# Mutating a nanobody against 7,8-dihydroneopterin aldolase

The target was 7,8-dihydroneopterin aldolase from the Bacteroidota/Chlorobiota group.

Target sequence: MDKLTLKGLRFHAPHGYYEEERIEGNDFEVDLVFYADLSEAGRSDDLSQTIDYQKAETAVKNIMEGTSVKLIETLTLRIGEQVFETFPNLQKLEVSVRKMEPPIETKAEYSEVQMTWTR

Starting nanobody, numbered sequentially rather than by an antibody scheme: QVQLQESGGGLVQAGGSLRLSCAASGGSLALEDMAWFRQAPGKAREFAAGINWNGGSIDYEDSVKGRFTISRDNAKNTMYLQMNSLKPEDTAVYYCAAAYAVGKDGLGDEDEYVYWGKGTQVTVSS

Predicted starting complex, target first:
């Protein structure tokens, strides 16, 4: 099964467990991986035959810039449910949300939640 | 999977009132933005009223302002539309719509909603 990836969508947004995180904001990255047969779009060179990932990017942006939440699990779940509904013929979607430089004692590049939707 | 179910439609005389309900189920999280759209016979579907999760942002189409009141009960995951002083031009199928988020000031933007009910008929006789 072919895939289309929109990788590394970047946001600065007021999501986080601690109050100072919600005041100052955190940096996030979002990946979307759409699993579909892409050969018809490739053969026809026809934009209407592929995944309109701009619609998905809009859904991600609205959620990431919307109501502040505490957990990246909540962001990931909202993004996945809304994006998967946007493309009712899509068989599989993977969504990753990374919180960059999480506020833990050990230095880490990010914490990441990845979830999968299957039809 | 999120499902929206409208109820409360029917036949009413001009000047009367109806209260529509939209119950949301099947999602793992509360829907942040909800709206009512309506489609009169032979016309495009149009925005009627929208509301965010805490009621702090509410928007109405001009022709219903002052007559319709949108509200929600988050504990019941239900949105309401109180329709007073109904007119024959309010006759339409009324649809509940929802999203986890719409863009800033986007409550009236049909393209931002992804969850839709099947609609409930409202008929206002003269």
């Amino acid at each position: 099964m072919d895939k289309l990836t929109l990788k590394g969508l970047r946001f600065h947004a007021p999501h986080g467990y601690y109050e100072e995180e919600r005041i100052e904001g955190n940096d996030f990255e979002v990946d979307l991986v759409f699993y579909a047969d892409l050969s018809e779009a490739g053969r026809s060179d026809d934009l209407s035959q592929t995944i309109d990932y701009q619609k998905a990017e809009t859904a991600v942006k609205n959620i990431m810039e919307g109501t502040s939440v505490k957990l990246i699990e909540t962001l990931t779940l909202r993004i996945g449910e809304q994006v998967f509904e946007t493309f009712p013929n899509l068989q599989k979607l993977e969504v990753s949300v990374r919180k960059m430089e999480p506020p833990i004692e050990t230095k880490a590049e990010y914490s990441e939640v990845q979830m999968t939707w299957t039809r | 999977q999120v499902q929206l179910q409208e109820s409360g439609g029917g036949l009413v005389q001009a000047g009367g009132s109806l209260r529509l309900s939209c119950a949301a189920s099947g999602g793992s999280l509360a829907l942040e933005d909800m709206a009512w759209f309506r489609q009169a016979p032979g016309k495009a579907r149009e925005f009627a009223a929208g509301i965010n999760w805490n009621g702090g942002s509410i928007d109405y189409e001009d022709s219903v302002k002052g007559r319709f009141t949108i509200s929600r009960d988050n504990a019941k995951n239900t949105m309401y539309l109180q329709m007073n002083s109904l007119k024959p031009e309010d006759t339409a199928v009324y649809y509940c719509a929802a999203a986890y988020a719409v863009g800033k000031d986007g409550l009236g933007d049909e393209d931002e909603y992804v969850y839709w009910g099947k609609g409930t008929q409202v008929t206002v006789s003269s």

All structures and outcomes described here were computed, and none was measured in an experiment.

## Round 1: E32L

Relative to the starting design, E32L was predicted to strongly disfavor complex formation. In the binder's CDR1 loop, E32 had hydrogen-bonded to target T67 and formed a salt bridge with target R78. Leucine can do neither, which may explain why the variant could not be placed reliably. The starting design remained the current lead.

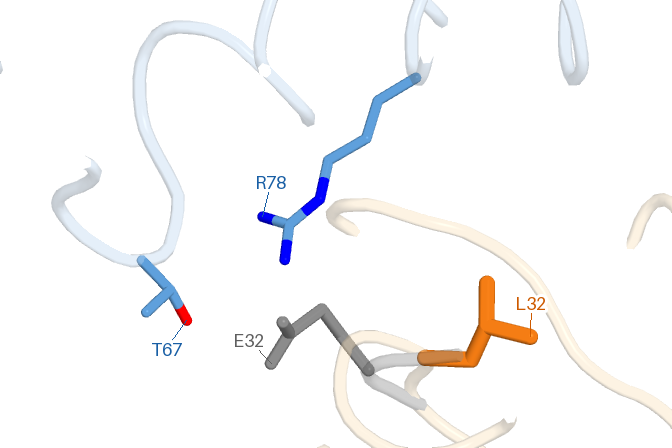
E32L overlaid on the earlier pose, with the old side chain gray, the new one orange, and target T67 and R78 blue. The close-ups each come from a single predicted structure, whose polar contacts are dashed; some don't hold up in repeat predictions, and the text doesn't count them.

## Round 2: Y100R

Given Y100R, the binder was expected to bind far worse. Its CDR3 residue Y100 had rested against target I63, R78, E81 and Q82, hydrogen-bonding to E81 and, through its backbone, to Q82. The arginine variant had no convincing pose and was dropped. It probably missed the aromatic ring, and may also have been repelled by target R78.

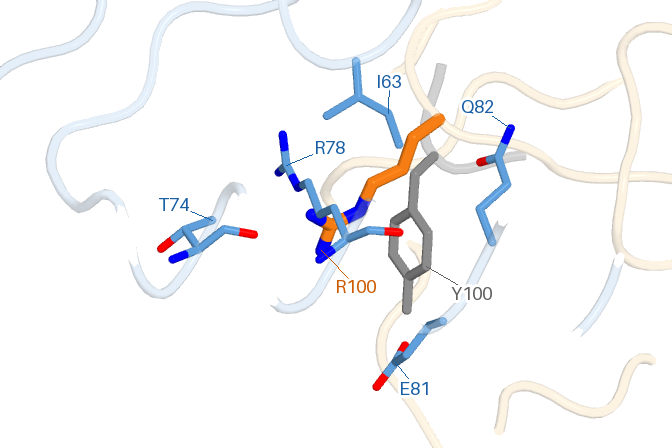
Y100R overlaid on the earlier pose, near target I63, R78, E81 and Q82.

## Round 3: L31F

Introduced into CDR1, L31F was a predicted improvement for binding and joined the current lead. Neither leucine nor phenylalanine touched the target consistently, so the contacts did not explain the gain.

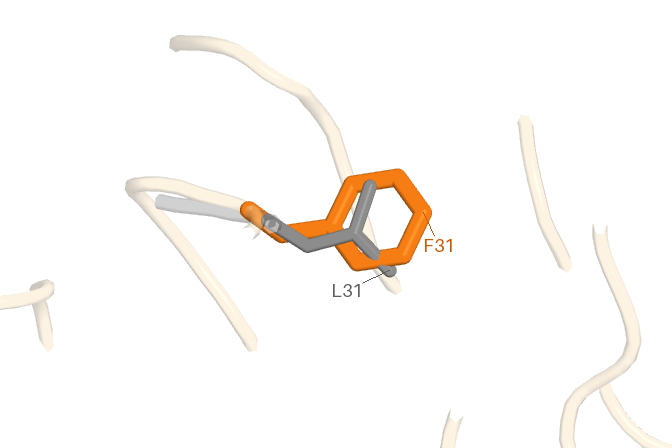
L31F, with no target residue close enough to be drawn.

## Round 4: Y115F

Swapped into the current lead, Y115F boosted modelled binding and was kept. The CDR3 tyrosine had leaned on target E85 and hydrogen-bonded to the backbone of target E81. Phenylalanine, lacking the hydroxyl, lay against E81, Q82 and E85 of that helix. Broader packing may have outweighed the loss of both that bond and one from binder G103's backbone to target N62.

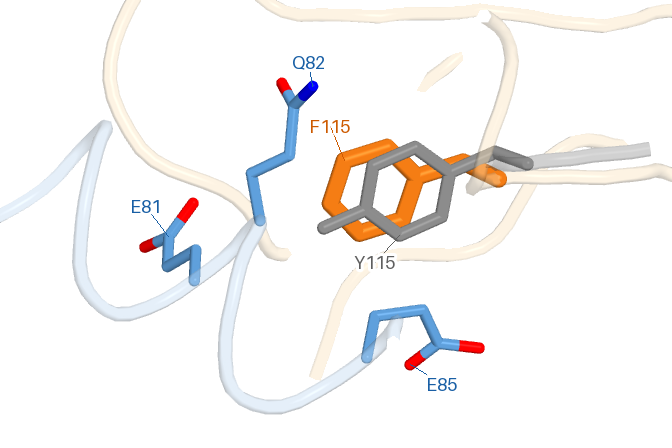
Y115F beside target E81, Q82 and E85.

## Round 5: V102N

Relative to the current lead, V102N was predicted to disfavor complex formation and was set aside. Both side chains at this CDR3 position only grazed target N62. Elsewhere, binder Y100 gained packing on target Q82, while binder E32 lost its packing on target T67 and its bond to that residue's backbone. The cost may therefore have been indirect.

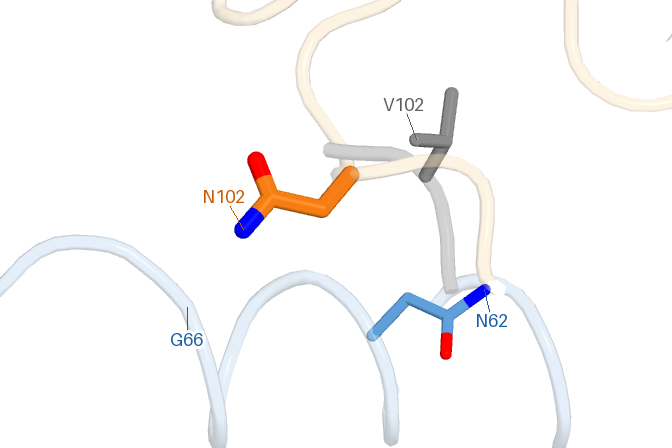
V102N near target N62 and G66.

## Round 6: E32N

With E32N, the binder was expected to bind far worse, and the mutation was dropped. Binder E32 had lain against target T67, hydrogen-bonding to its side chain and backbone, whereas the variant found no dependable pose. Asparagine is polar but shorter and uncharged. Taken with E32L, this suggested a need for glutamate's reach, its charge, or both.

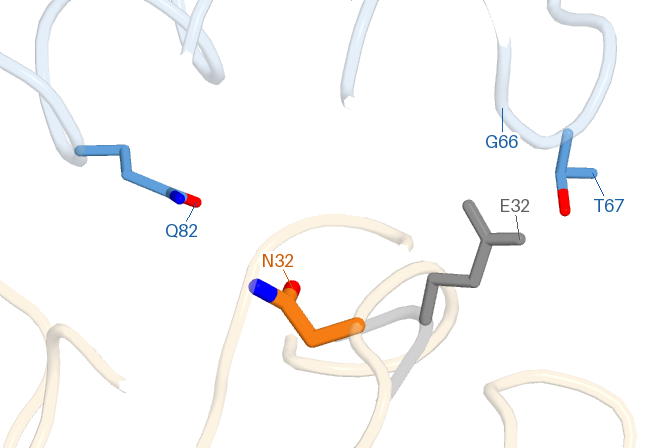
E32N overlaid on the earlier pose, near target G66 and T67.

## Round 7: V114N

Introduced into CDR3, V114N was a large setback for predicted binding and was not kept. Valine had sat against target Q82 and E85. Asparagine preserved those contacts and added hydrogen bonds to target Q82 and T86. A polar group gives up bonds to water on entering an interface, and the new ones may not have repaid that cost.

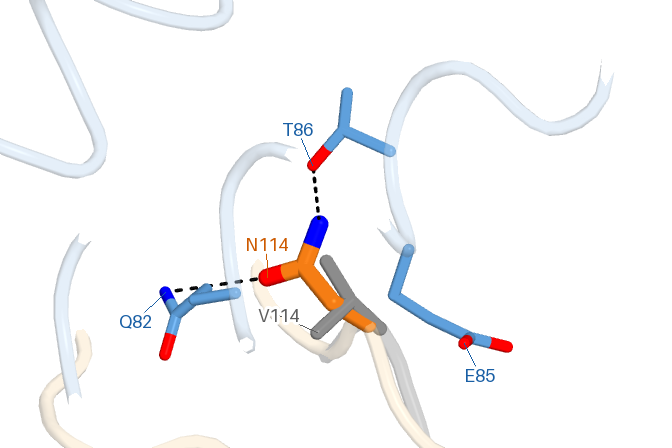
V114N beside target Q82, E85 and T86.

## Round 8: F115L

Swapped into the current lead, F115L severely impaired modelled binding and was discarded. The binder's ring had covered target E81, Q82 and E85, but with leucine the placement became uncertain. Hydrophobicity alone seemed insufficient, perhaps because a branched side chain cannot reproduce a broad, flat face.

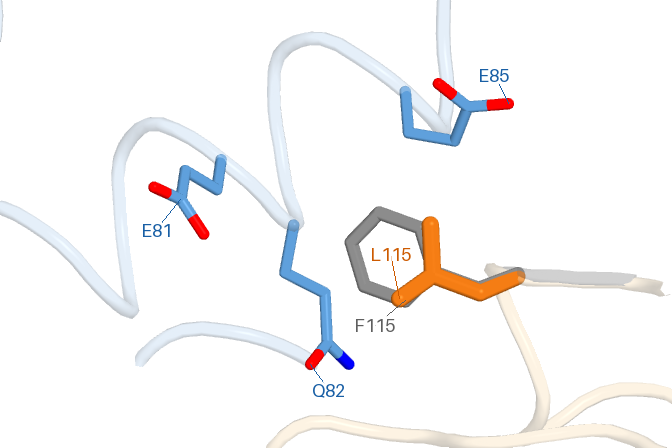
F115L overlaid on the earlier pose, beside target E81, Q82 and E85.

## Round 9: V114Q

Compared with the current lead, V114Q was predicted to strongly disfavor complex formation and was left behind. Valine's packing on target Q82 and E85 gave way to no clear arrangement. Amides of two lengths had now fared poorly, suggesting that this position suited a compact, nonpolar side chain.

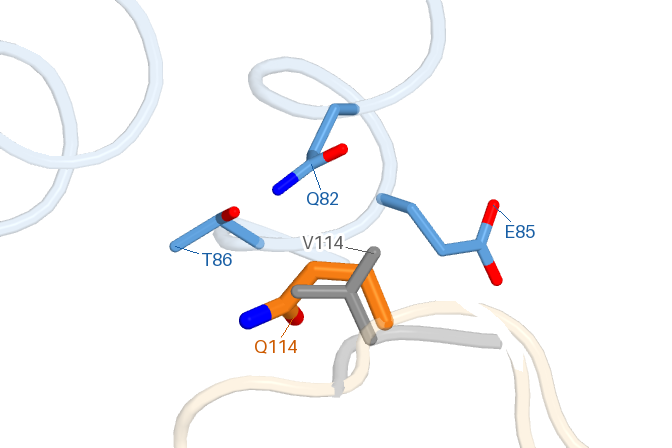
V114Q near target Q82, E85 and T86.

## Round 10: A101W

Given A101W, the binder was expected to bind far worse, so alanine stayed. Its methyl group, in CDR3, had tucked against target N62 and I63. The variant could not be positioned with confidence, plausibly because tryptophan needed more room than this helix allowed.

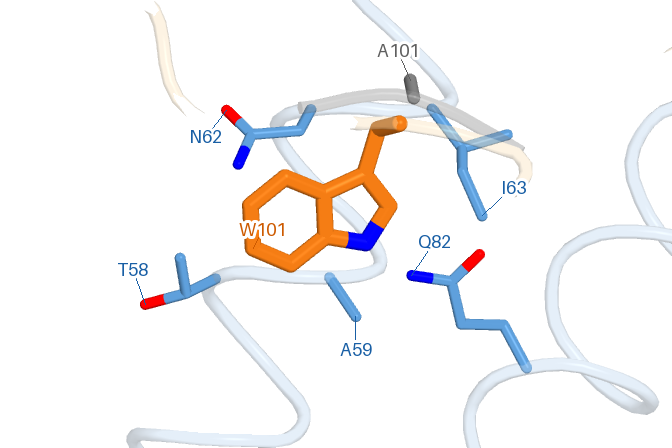
A101W among target A59, N62, I63 and Q82.

## Round 11: S28Q

Introduced into CDR1, S28Q was a predicted improvement for binding and was carried forward. Serine had only brushed target L77 and E81. Glutamine reached across target T74, L77 and R78 and hydrogen-bonded to R78, while its backbone bonded to target E81. Binder Y100 also gained packing on target Q82. Together these gains apparently outweighed binder E32's lost packing on target T67 and its lost bond to that backbone.

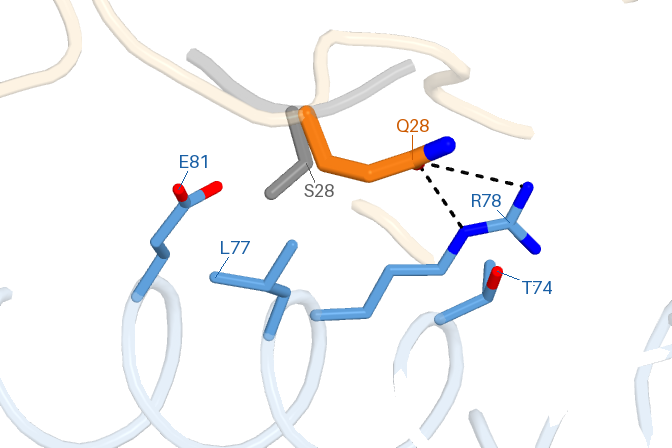
S28Q beside target T74, L77, R78 and E81.

## Round 12: A30E

Swapped into the current lead, A30E left modelled binding about the same and was not adopted. The CDR1 alanine had scarcely met target R78, whereas glutamate formed a salt bridge with it. Charge pairs often yield little net benefit because water competes for both partners, which may have applied here.

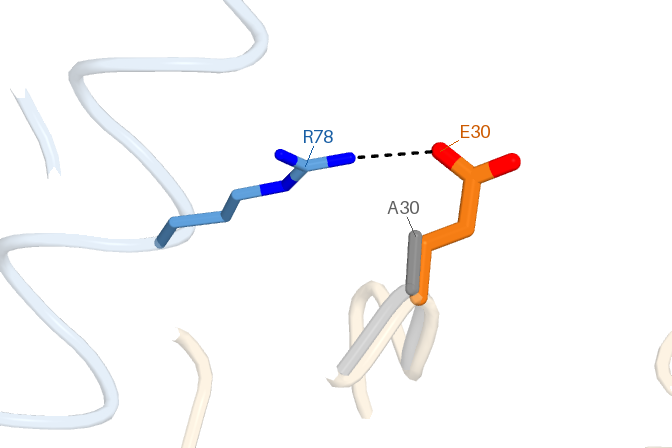
A30E beside target R78.

## Round 13: Y100S

Relative to the current lead, Y100S was predicted to strongly disfavor complex formation and was rejected. Serine retained a hydroxyl, but was probably too short to replace tyrosine's bond to target E81 or its packing among target I63, R78 and Q82. No trustworthy pose emerged.

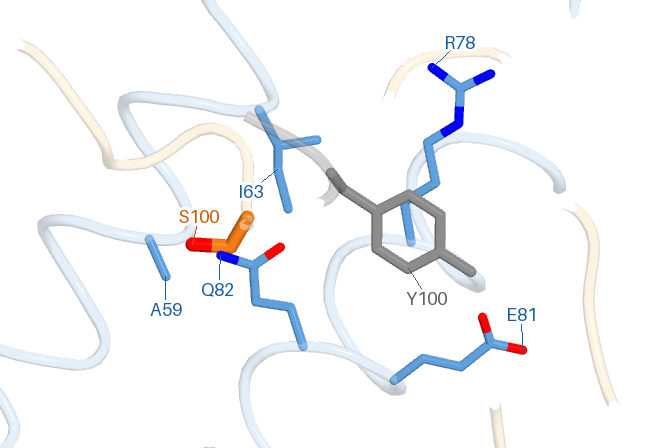
Y100S overlaid on the earlier pose, near target I63, R78, E81 and Q82.

## Round 14: A99S

With A99S, the binder was expected to bind better, and it became the current lead. The CDR3 alanine had barely reached target Q82, and serine's hydroxyl supplied a hydrogen bond to it with little extra bulk. Binder E32 regained its bond to the backbone of target T67, and binder V102 bonded backbone to backbone with target N62, although binder A101 lost its packing on target I63. The benefit may thus have extended beyond serine's own bond.

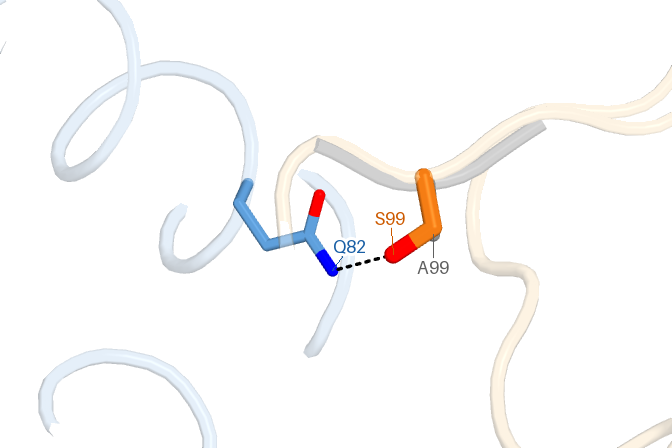
A99S beside target Q82.

## Round 15: Q28P

Introduced into this binder, Q28P was a setback for predicted binding, so glutamine stayed. Proline still touched target L77 and R78 but, having neither a polar side chain nor a backbone NH, lost the bonds to target R78 and E81. Binder Y100 also lost its bond to target E81 and its packing on Q82. Binder L29 took over the contact with target T74, and binder A30's backbone bonded to target R78, apparently without compensating fully.

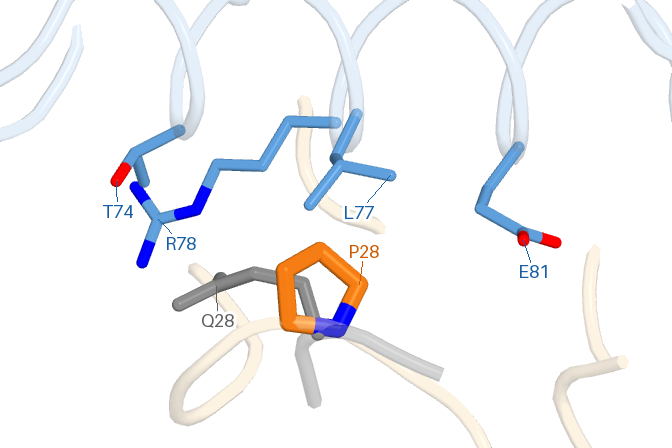
Q28P beside target T74, L77, R78 and E81.

## Round 16: Y100T

Swapped into the current lead, Y100T sharply impaired modelled binding and was dropped. Tyrosine had spanned two target helices, from I63 to R78, E81 and Q82, while threonine left the pose unresolved. As with serine, a small hydroxyl-bearing side chain seemed unable to fill that space.

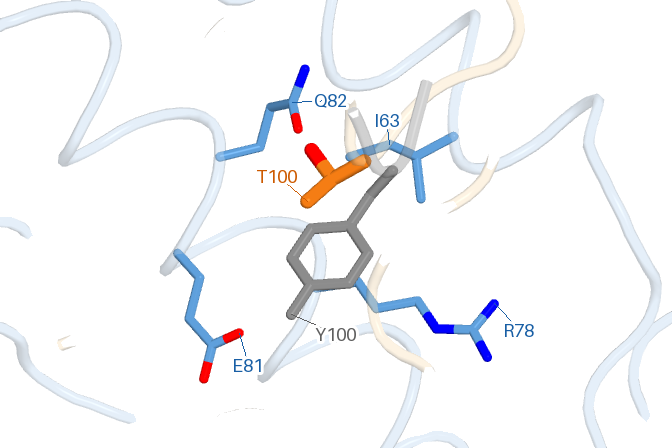
Y100T overlaid on the earlier pose, near target I63, R78, E81 and Q82.

## Round 17: Y100I

Compared with the current lead, Y100I was predicted to strongly disfavor complex formation and was not retained. Isoleucine offered nonpolar bulk but no ring and no hydroxyl for target E81, and it gave no reliable placement. All the replacements here pointed toward a need for tyrosine's combination of shape and hydrogen bonding.

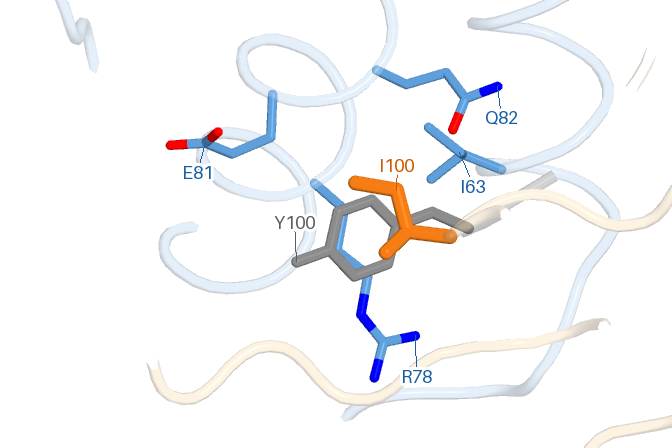
Y100I near target I63, R78, E81 and Q82.

## Round 18: F115E

Given F115E, the binder was expected to bind far worse, and phenylalanine stayed. The ring had lain along target E81, Q82 and E85, whereas the variant lacked a credible pose. Losing the ring probably hurt, as with leucine, and a negative charge beside two target glutamates may have added repulsion.

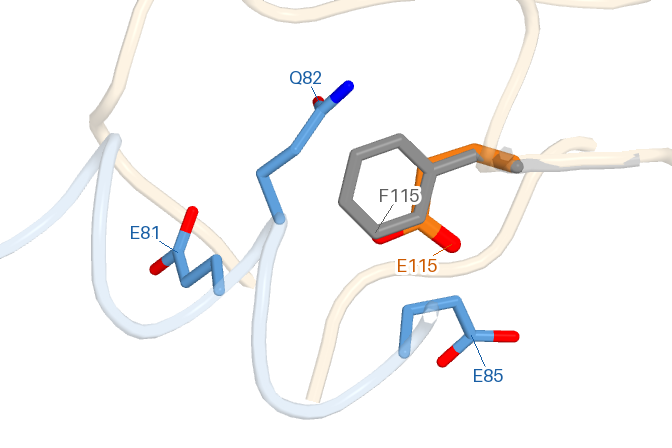
F115E overlaid on the earlier pose, beside target E81, Q82 and E85.

## The final design: S28Q, L31F, A99S and Y115F

The best design overall carried these four mutations. It had a confidently modelled interface and was predicted to bind far better than the start.

Final sequence: QVQLQESGGGLVQAGGSLRLSCAASGGQLAFEDMAWFRQAPGKAREFAAGINWNGGSIDYEDSVKGRFTISRDNAKNTMYLQMNSLKPEDTAVYYCAASYAVGKDGLGDEDEYVFWGKGTQVTVSS

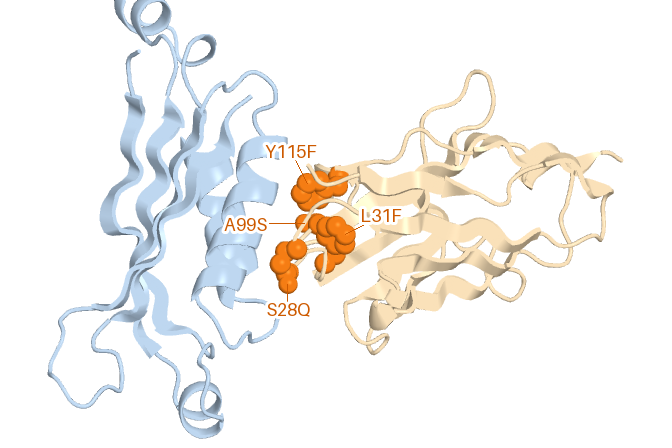
The whole final complex, with the target pale blue, the binder pale orange, and side chains that differ from the start as orange spheres.

## What this target wants from a binder

The predictions favored close packing along the target helix bearing R78, E81, Q82 and E85. On the binder, that meant tyrosine at 100, phenylalanine at 115 and a compact, nonpolar valine at 114. Although those target residues are polar, their side chains contain carbon stretches against which such groups can rest.

Around this core, the predictions favored polar binder residues of suitable length: glutamine at 28 for target R78, serine at 99 for target Q82, and glutamate at 32 for the target loop at T67. Alanine suited binder position 101, and phenylalanine helped at 31 without a steady contact. In the final model, binder V2 touched target E81, binder W53 touched target T67, and binder K104 formed a salt bridge with target E65, though none was tested by mutation.

The predictions disfavored removing the binder's rings at 100 or 115, replacing its glutamate at 32, and introducing amides at 114, asparagine at 102, tryptophan at 101 or proline at 28. An added hydrogen bond or salt bridge did not guarantee better predicted binding, as V114N and A30E showed.